Client: Which surface of the target, Darcynin from an unclassified Rhizobacter, does this minibinder cover?

The target sequence is: MSRVHTFFMLLQATSHWRSLDAEQRAAFRERVLVLVFQNFPSLRLRQFETCASRWDTQCAEVAVWETPDLDEYHAAVEALHACEYFGRPYFEVINVIPTRGECWREDDFAVSQSCAL

The starting binder, 93 residues long, is: SSNYITPKTLGEILKDLAEKVAPNLPDAVEKIKKEVDEEVEEAAKEVEDEEEEKKAVQQLLIYFIYEILALMREAEEEEEEEEEEEEEEEEEQ

Predicted structure:
């Protein structure tokens, strides 16, 4: 069966992102979708806007990345650093967690090892 | 520093995420939301300083990420079944 690497990425929206209006945010989200689809066709990126607290101005977002190709994931993250997503930045990474039972581990980025089940 | 998340804040994120990934499975979403509230409350009782708080957030995140991903898969499977039923009904007419 093909191996799919899944990353749960918890993001903090920055003041740069929050200063945009709704039309500007929608346009940028579309631009990111086009960038990912055109350059990384095996990568699925879903991003969910959450409201961390109704009484707190913090805006957390969750990105779920799925790909059979770790090099594709790394290249996509690098591409986001080259634009406002991570470059300005609009978003800062709080945490990145792999899924349990996938063939992805910390060492899948540095060295080859058998997958844990 | 100023960019860390508390267990309470993580709980709100996880509950909101569950609603967004599985709007077609409200009972499963509510079950996960109750579990999140219980685990957050329990974690908050054990936290005495900032380092313990950061560890509690990490442990909660690791635990619930698998629950959320399983929920997403279940919601996708349910949506696929609904689409198949609609196509069969259209073909019969």

Consultant: It covers a face of beta strands and the adjoining loops. Binder helices 1 and 3 lie across a hydrophobic patch that includes target Phe8, Leu10, Phe48, Val62, Val64 and Ile97, with target Arg44 and Arg46 at its edge. Every structure here is computed rather than measured, as is every effect on binding, which reflects a model's assessment of the interface.

Client: Each step mutates the best design so far. What does Glu12→Asp in binder helix 1 do?

Consultant: Computed binding goes down, so Glu12 stays. The glutamate rests against target Ala52, whereas the variant cannot be placed reliably on the target. Aspartate keeps the charge with less reach, but the contacts do not establish why it fares worse.

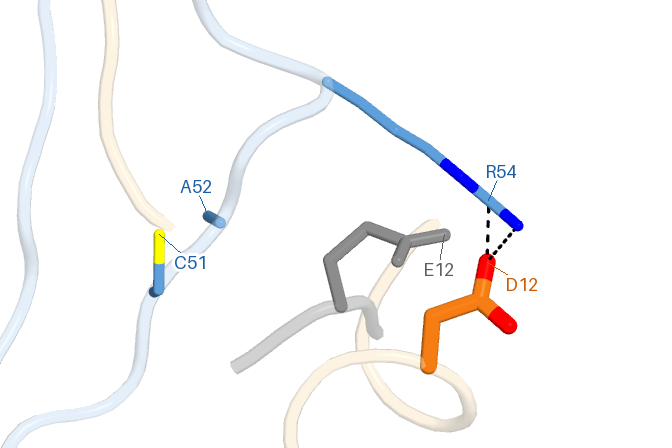
Binder Glu12→Asp is shown with the old side chain in gray, the new one in orange, and target Cys51, Ala52 and Arg54 in blue. In every panel, a dashed line is a polar contact in that particular model; only those that persist from model to model count as bonds in the text.

Client: What about Val21→Glu in helix 1 with Glu76→Lys in helix 3?

Consultant: That is a poorer predicted binder, and it is dropped. Binder Val21 touches target Phe48, and binder Glu76 forms salt bridges with target Arg44 and Arg46. The new arrangement is uncertain, but a carboxylate against an aromatic ring and a lysine facing arginines could each be unfavorable.

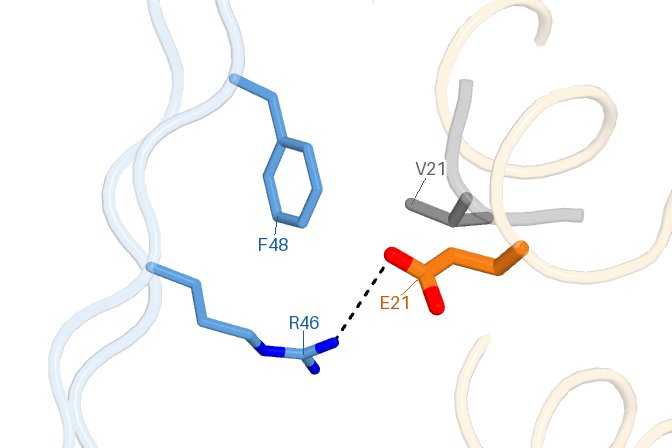
Binder Val21→Glu is shown beside target Arg46 and Phe48.

Client: And Ile5→Arg, Asp16→Glu, Ile65→Met and Met72→Phe together?

Consultant: Predicted binding is far weaker, so none is kept. In the starting binder, Ile5 grazes target Leu10 and Ile94, Asp16 hydrogen-bonds to the backbone of target Cys51, Ile65 meets target Phe8, and Met72 lies on target Phe48 and Val64. No dependable pose emerges. A rigid ring may fit poorly where methionine can bend, though any of these mutations could contribute.

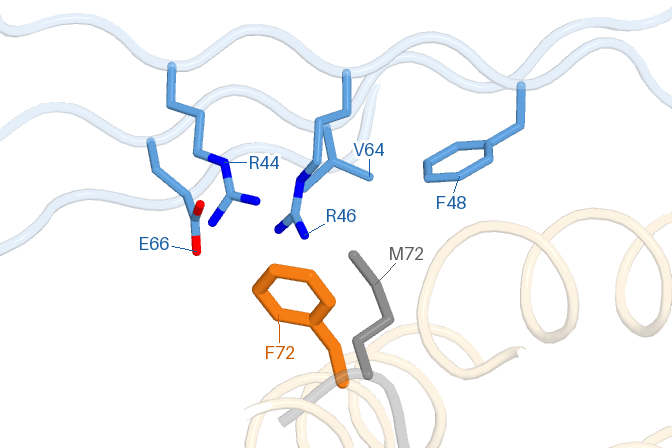
Binder Met72→Phe is overlaid on the earlier pose, near target Arg46, Phe48 and Val64.

Client: How does Ile5→Leu, in the binder's opening loop, fare alone?

Consultant: The prediction is essentially level, and Ile5 remains. Leucine, a hydrophobic isomer of isoleucine, skims target Leu10 and Ile94 just as lightly. Binder Ile13 loses contact with target Leu10 and Ala60, at no evident net cost.

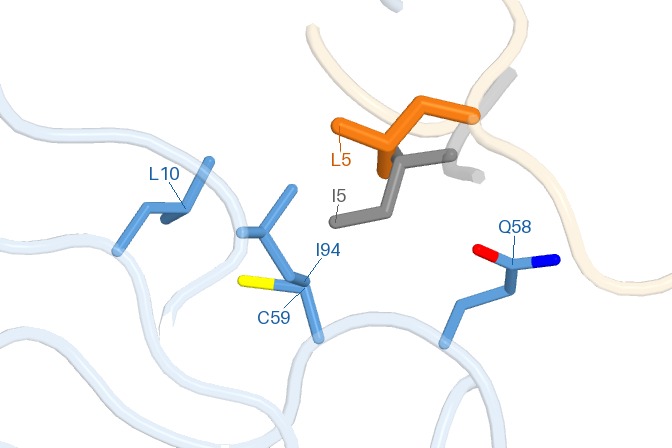
Binder Ile5→Leu appears with target Leu10 and Ile94.

Client: What happens with Glu12→Asp, Asp16→His, Leu17→Ser and Lys20→Met, all in helix 1?

Consultant: Predicted affinity decreases sharply, and the set is discarded. Binder Leu17 nestles among target Phe8, Phe48 and Val62, while binder Asp16 and Lys20 hydrogen-bond to the target's backbone. The variant's placement is unclear. Serine probably leaves the hydrophobic patch underfilled, and methionine lacks lysine's hydrogen-bonding amine. Glu12→Asp is also unfavorable by itself.

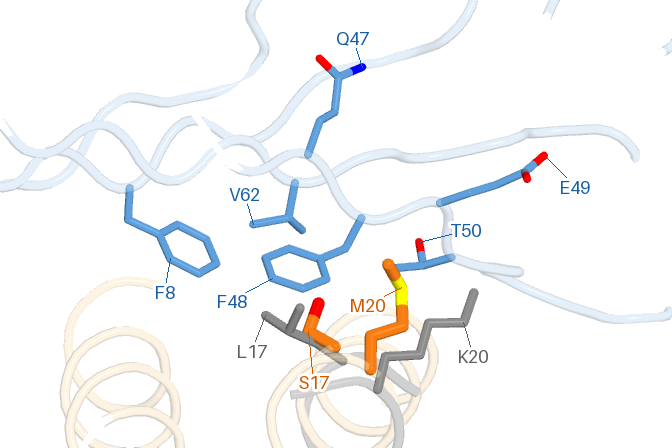
Binder Lys20→Met and Leu17→Ser are overlaid on the earlier pose, with target Phe8, Phe48, Glu49 and Val62.

Client: What of Asn3→Ser, Ile5→Ala, Leu10→Asn and Glu12→Gln, near the binder's amino terminus?

Consultant: They come out far behind in the prediction, so the starting design stands. Binder Asn3, Ile5 and Leu10 lightly touch the area around target Leu10, Glu92 and Ile94, and binder Glu12 meets target Ala52. With no trustworthy pose for the variant, these modest contacts leave so large a drop unexplained.

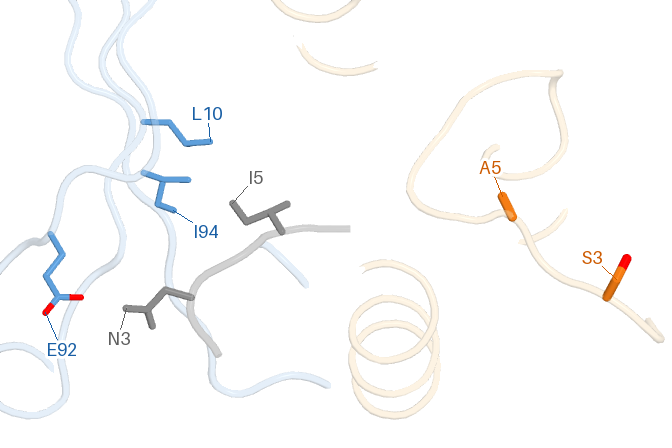
Binder Asn3→Ser and Ile5→Ala are overlaid on the earlier pose, near target Leu10, Glu92 and Ile94.

Client: How about Gln58→Thr, Ile62→Trp, Tyr66→Gln and Leu69→Pro, along helix 3?

Consultant: Predicted binding is weaker, and none carries forward. Binder Gln58 hydrogen-bonds to target Asn95, while binder Ile62, Tyr66 and Leu69 lean on target Ile97, Thr99 and Thr6, respectively. The new contacts are uncertain. Proline lacks a backbone amide hydrogen and may kink the helix, but its effect is not isolated.

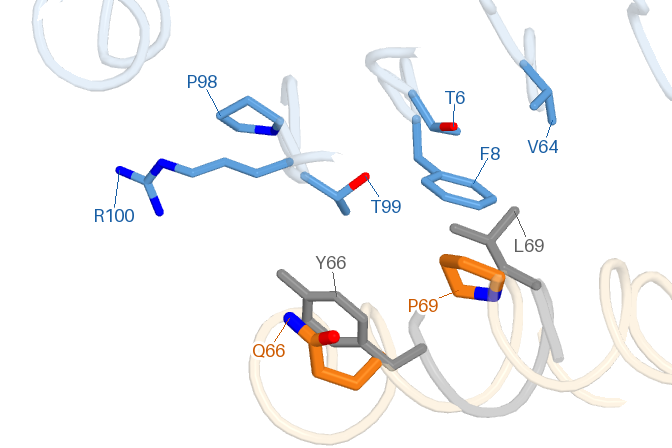
Binder Tyr66→Gln and Leu69→Pro are shown with target Thr6, Phe8, Thr99 and Arg100.

Client: And Asn3→Leu alone, in the opening loop?

Consultant: Computed binding goes up, making this the best design so far. Asparagine only brushes target Glu92 and Ile94, whereas leucine settles against both. Its nonpolar side chain probably buries more of the isoleucine and of the glutamate's carbon stem.

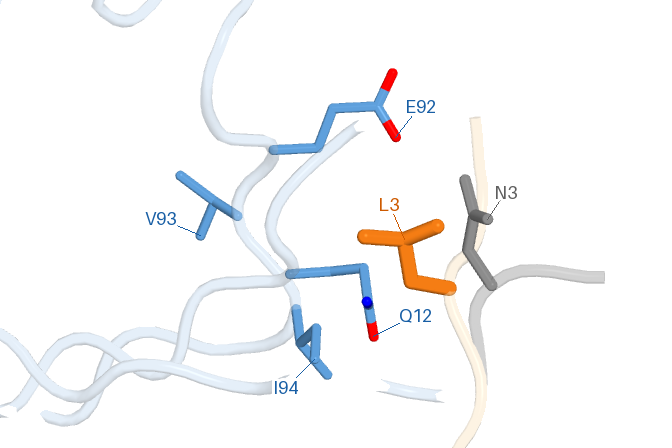
Binder Asn3→Leu appears beside target Gln12, Glu92, Val93 and Ile94.

Client: What comes of Lys8→Met and Leu17→Gln in helix 1, with Tyr66→Phe and Met72→Ala in helix 3?

Consultant: This is a much poorer predicted binder, so it is set aside. Binder Lys8 has no lasting partner, but Leu17 and Met72 both cover the hydrophobic patch, and Tyr66 meets target Thr99 and Trp104. The variant has no reliable placement. Polar glutamine and tiny alanine plausibly leave the patch poorly covered.

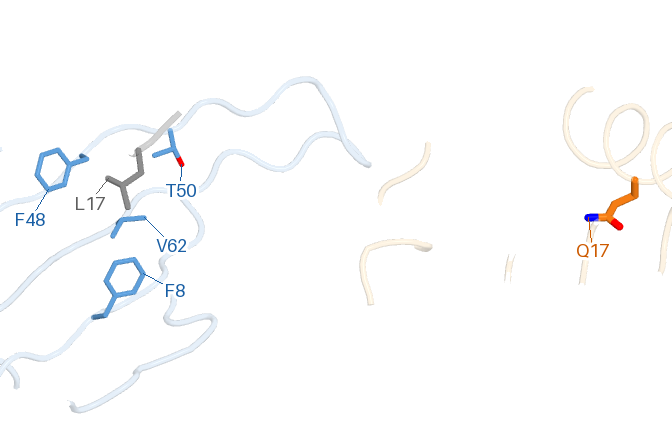
Binder Leu17→Gln is overlaid on the earlier pose, among target Phe8, Phe48, Thr50 and Val62.

Client: What about Ser2→Pro in the opening loop, Thr9→Gln and Glu12→Pro in helix 1, and Leu69→His in helix 3?

Consultant: Predicted affinity increases, and all four are kept. Binder His69 retains leucine's contact with target Thr6, adds target Phe8 and hydrogen-bonds to target Thr99. A ring with polar nitrogens may suit this mix of aromatic and hydroxyl groups. Binder Pro12 rests on target Trp55, where glutamate only grazed target Ala52, and proline often stacks well on tryptophan. Binder Gln9 newly skims target Ala52 and Thr57, while position 2 stays out of steady contact. Binder Met72 also trades target Phe48 for Phe8. No single mutation can take the credit.

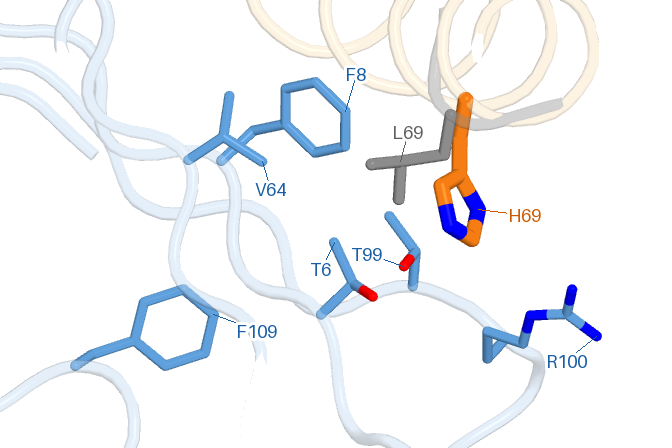
Binder Leu69→His is shown with target Thr6, Phe8, Val64 and Thr99.

Client: And Pro2→Met, Lys20→Leu, Met72→Arg and Glu76→Asp?

Consultant: Computed binding goes down steeply, and the set is rejected. Binder Pro2 has no steady partner, but Lys20 hydrogen-bonds to the backbone of target Glu49, Met72 covers target Phe8 and Val64, and Glu76 pairs with the target's arginines. The new pose is doubtful. Leucine's side chain cannot hydrogen-bond, and arginine would bring charge onto a nonpolar surface, so either could hurt.

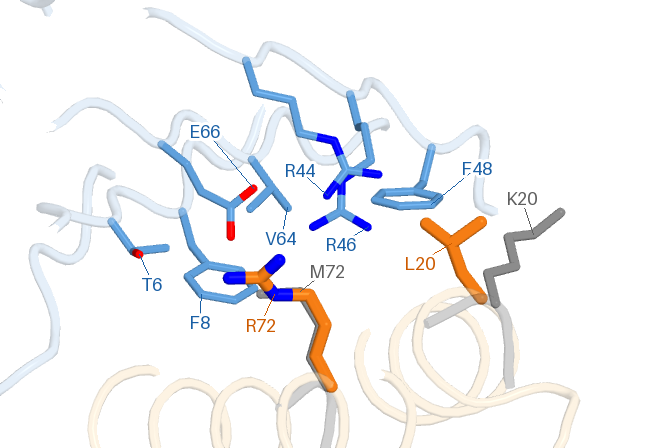
Binder Met72→Arg and Lys20→Leu are overlaid on the earlier pose, near target Phe8, Arg46, Phe48 and Val64.

Client: How do Gln9→Glu and His69→Tyr fare?

Consultant: The pair comes out far behind in the prediction, so Gln9 and His69 stay. The glutamine barely reaches target Ala52 and Thr57, while the histidine fits among target Thr6, Phe8 and Thr99. The variant cannot be placed with confidence. Tyrosine may be too long to preserve the hydrogen bond to target Thr99, though the added charge at binder position 9 could also matter.

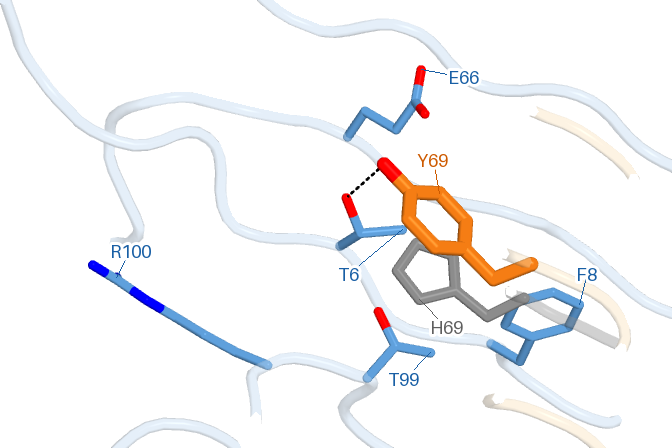
Binder His69→Tyr appears with target Thr6, Phe8, Glu66 and Thr99.

Client: What about Lys8→Val in helix 1 with Leu61→Ile in helix 3?

Consultant: Predicted binding is much weaker, and neither is kept. Binder position 8 gives up a faint contact with target Trp55. Binder position 61 holds target Leu10 and Ile97 but loses target Asn95. Both new residues branch next to the backbone, which tends to disfavor helices and may contribute, since the contact changes alone seem too small to explain the drop.

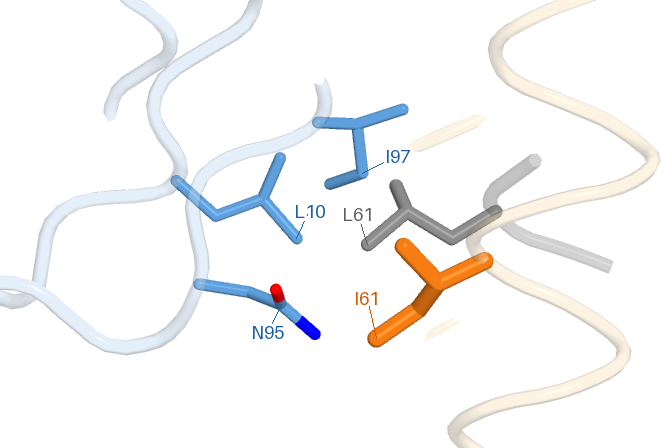
Binder Leu61→Ile is shown against target Leu10, Asn95 and Ile97.

Client: And Leu61→Met with Glu83→Gln, both in helix 3?

Consultant: That is a better predicted binder and becomes the best design so far. Methionine touches target Leu10, Asn95 and Ile97, just as leucine does. Binder position 83 has no steady contact either way, and binder Ile13 loses target Thr50. An unbranched, flexible chain may fit the strands more comfortably, but the contacts do not show where the gain arises.

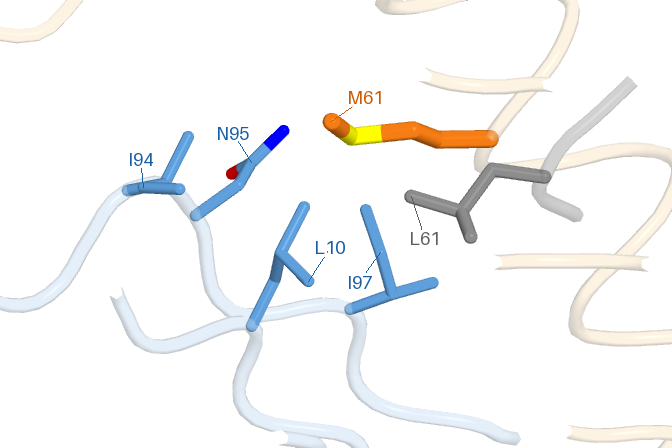
Binder Leu61→Met is shown against target Leu10, Ile94, Asn95 and Ile97.

Client: What happens with Asp16→Val in helix 1, plus Ile65→Phe, Glu81→Ala and Glu88→Gly in helix 3?

Consultant: They come out ahead in the prediction, and all carry forward. Binder Val16 keeps aspartate's contact with target Thr50 and adds target Ala52. Binder Phe65 meets target Phe8 and Ile97 as isoleucine does, but with a broader, aromatic surface. Binder positions 81 and 88 remain without steady partners. Elsewhere, binder Ile13 regains target Thr50, while binder Tyr66 and His69 lose their packing against target Thr99. Greater nonpolar burial is a plausible cause, though the mutations cannot be separated.

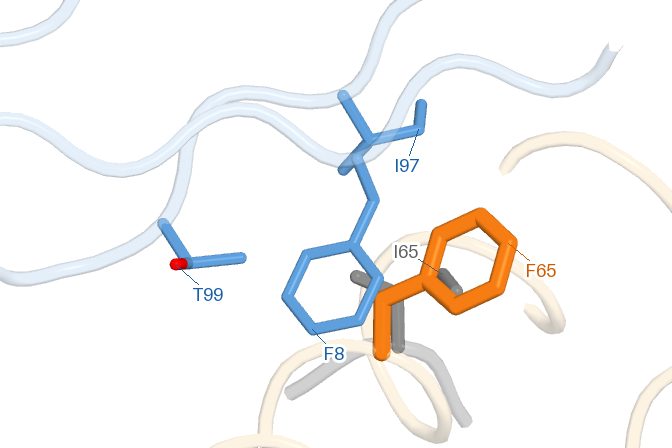
Binder Ile65→Phe appears beside target Phe8, Ile97 and Thr99.

Client: What of Leu3→Gly, Leu10→Met, Ile62→Trp and Glu76→Asp in the binder?

Consultant: Predicted affinity decreases greatly, so these are dropped. Binder Gly3 keeps only target Ile94 from leucine's light contacts, and binder Met10 begins to graze target Leu10. Binder position 62 moves from target Ile97 to Pro98, and the hydrogen bond from binder Gln58 to target Asn95 disappears. Binder Asp76 preserves the salt bridges but lies near the like charge of target Glu66. Bulky tryptophan may shift the helix, and repulsion may add to the cost.

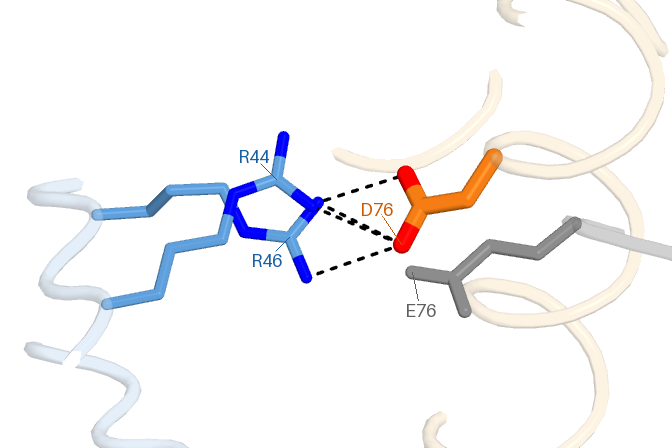
Binder Glu76→Asp is shown facing target Arg44 and Arg46.

Client: And Leu17→Thr in helix 1, with Gln58→Leu, Phe65→Leu and Arg73→Gly in helix 3?

Consultant: Computed binding goes down by a wide margin, and none is retained. Binder Leu17 and Phe65 both press on target Phe8, binder Gln58 hydrogen-bonds to target Asn95, and binder Arg73 brushes target Gly101 and Glu102. No reliable pose results. Smaller side chains could uncover the patch, leucine cannot replace glutamine's hydrogen bond, and glycine may loosen the helix.

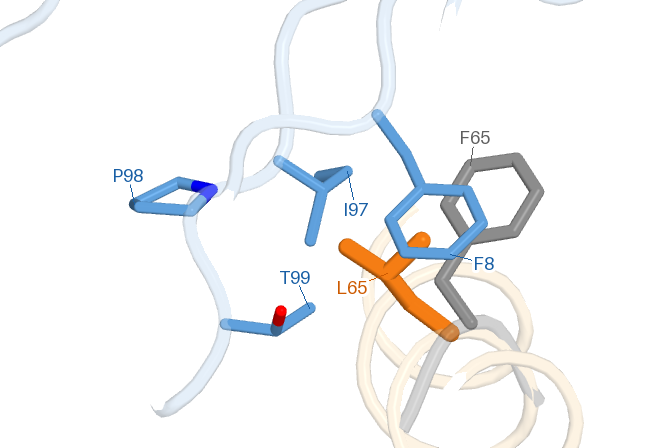
Binder Phe65→Leu is overlaid on the earlier pose, near target Phe8, Ile97, Pro98 and Thr99.

Client: Which design is best overall?

Consultant: The one combining Ser2→Pro, Asn3→Leu, Thr9→Gln, Glu12→Pro, Asp16→Val, Leu61→Met, Ile65→Phe, Leu69→His, Glu81→Ala, Glu83→Gln and Glu88→Gly. Its predicted binding is far stronger than the starting design's, and its interface is modelled with confidence.

Its sequence is: SPLYITPKQLGPILKVLAEKVAPNLPDAVEKIKKEVDEEVEEAAKEVEDEEEEKKAVQQLMIYFFYEIHALMREAEEEEEAEQEEEEGEEEEQ

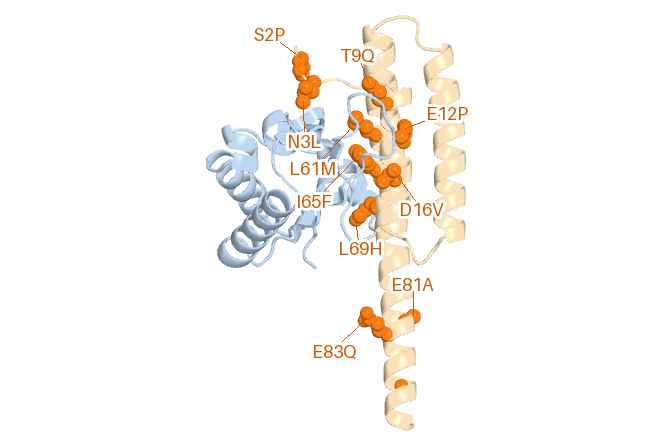
The whole final complex is shown with the target in pale blue, the binder in pale orange, and side chains that differ from the start as orange spheres.

Client: So what does this target want from a binder?

Consultant: The predictions favor nonpolar coverage of its strands. Binder Ile13, Val16, Leu17 and Val21 supply this from helix 1, and Met61, Ile62, Phe65, Ile68 and Met72 from helix 3, with several converging on target Phe8. Leucine at binder position 3, near target Ile94, gives the only gain traced to a single mutation, although its contacts end up light.

Around that core, the favored design keeps polar partners: binder Lys20 for the backbone of target Glu49, binder Gln58 for target Asn95, and binder Glu76 for target Arg44 and Arg46. Binder His69 offers a compact polar ring beside target Thr6 and Phe8.

The predictions disfavor variants with a polar residue at binder position 17, isoleucine at 61, tryptophan at 62, proline or tyrosine at 69, or replacements for Lys20, Met72 or Glu76. Those warnings all come from combined mutations, so they are guides rather than individual verdicts.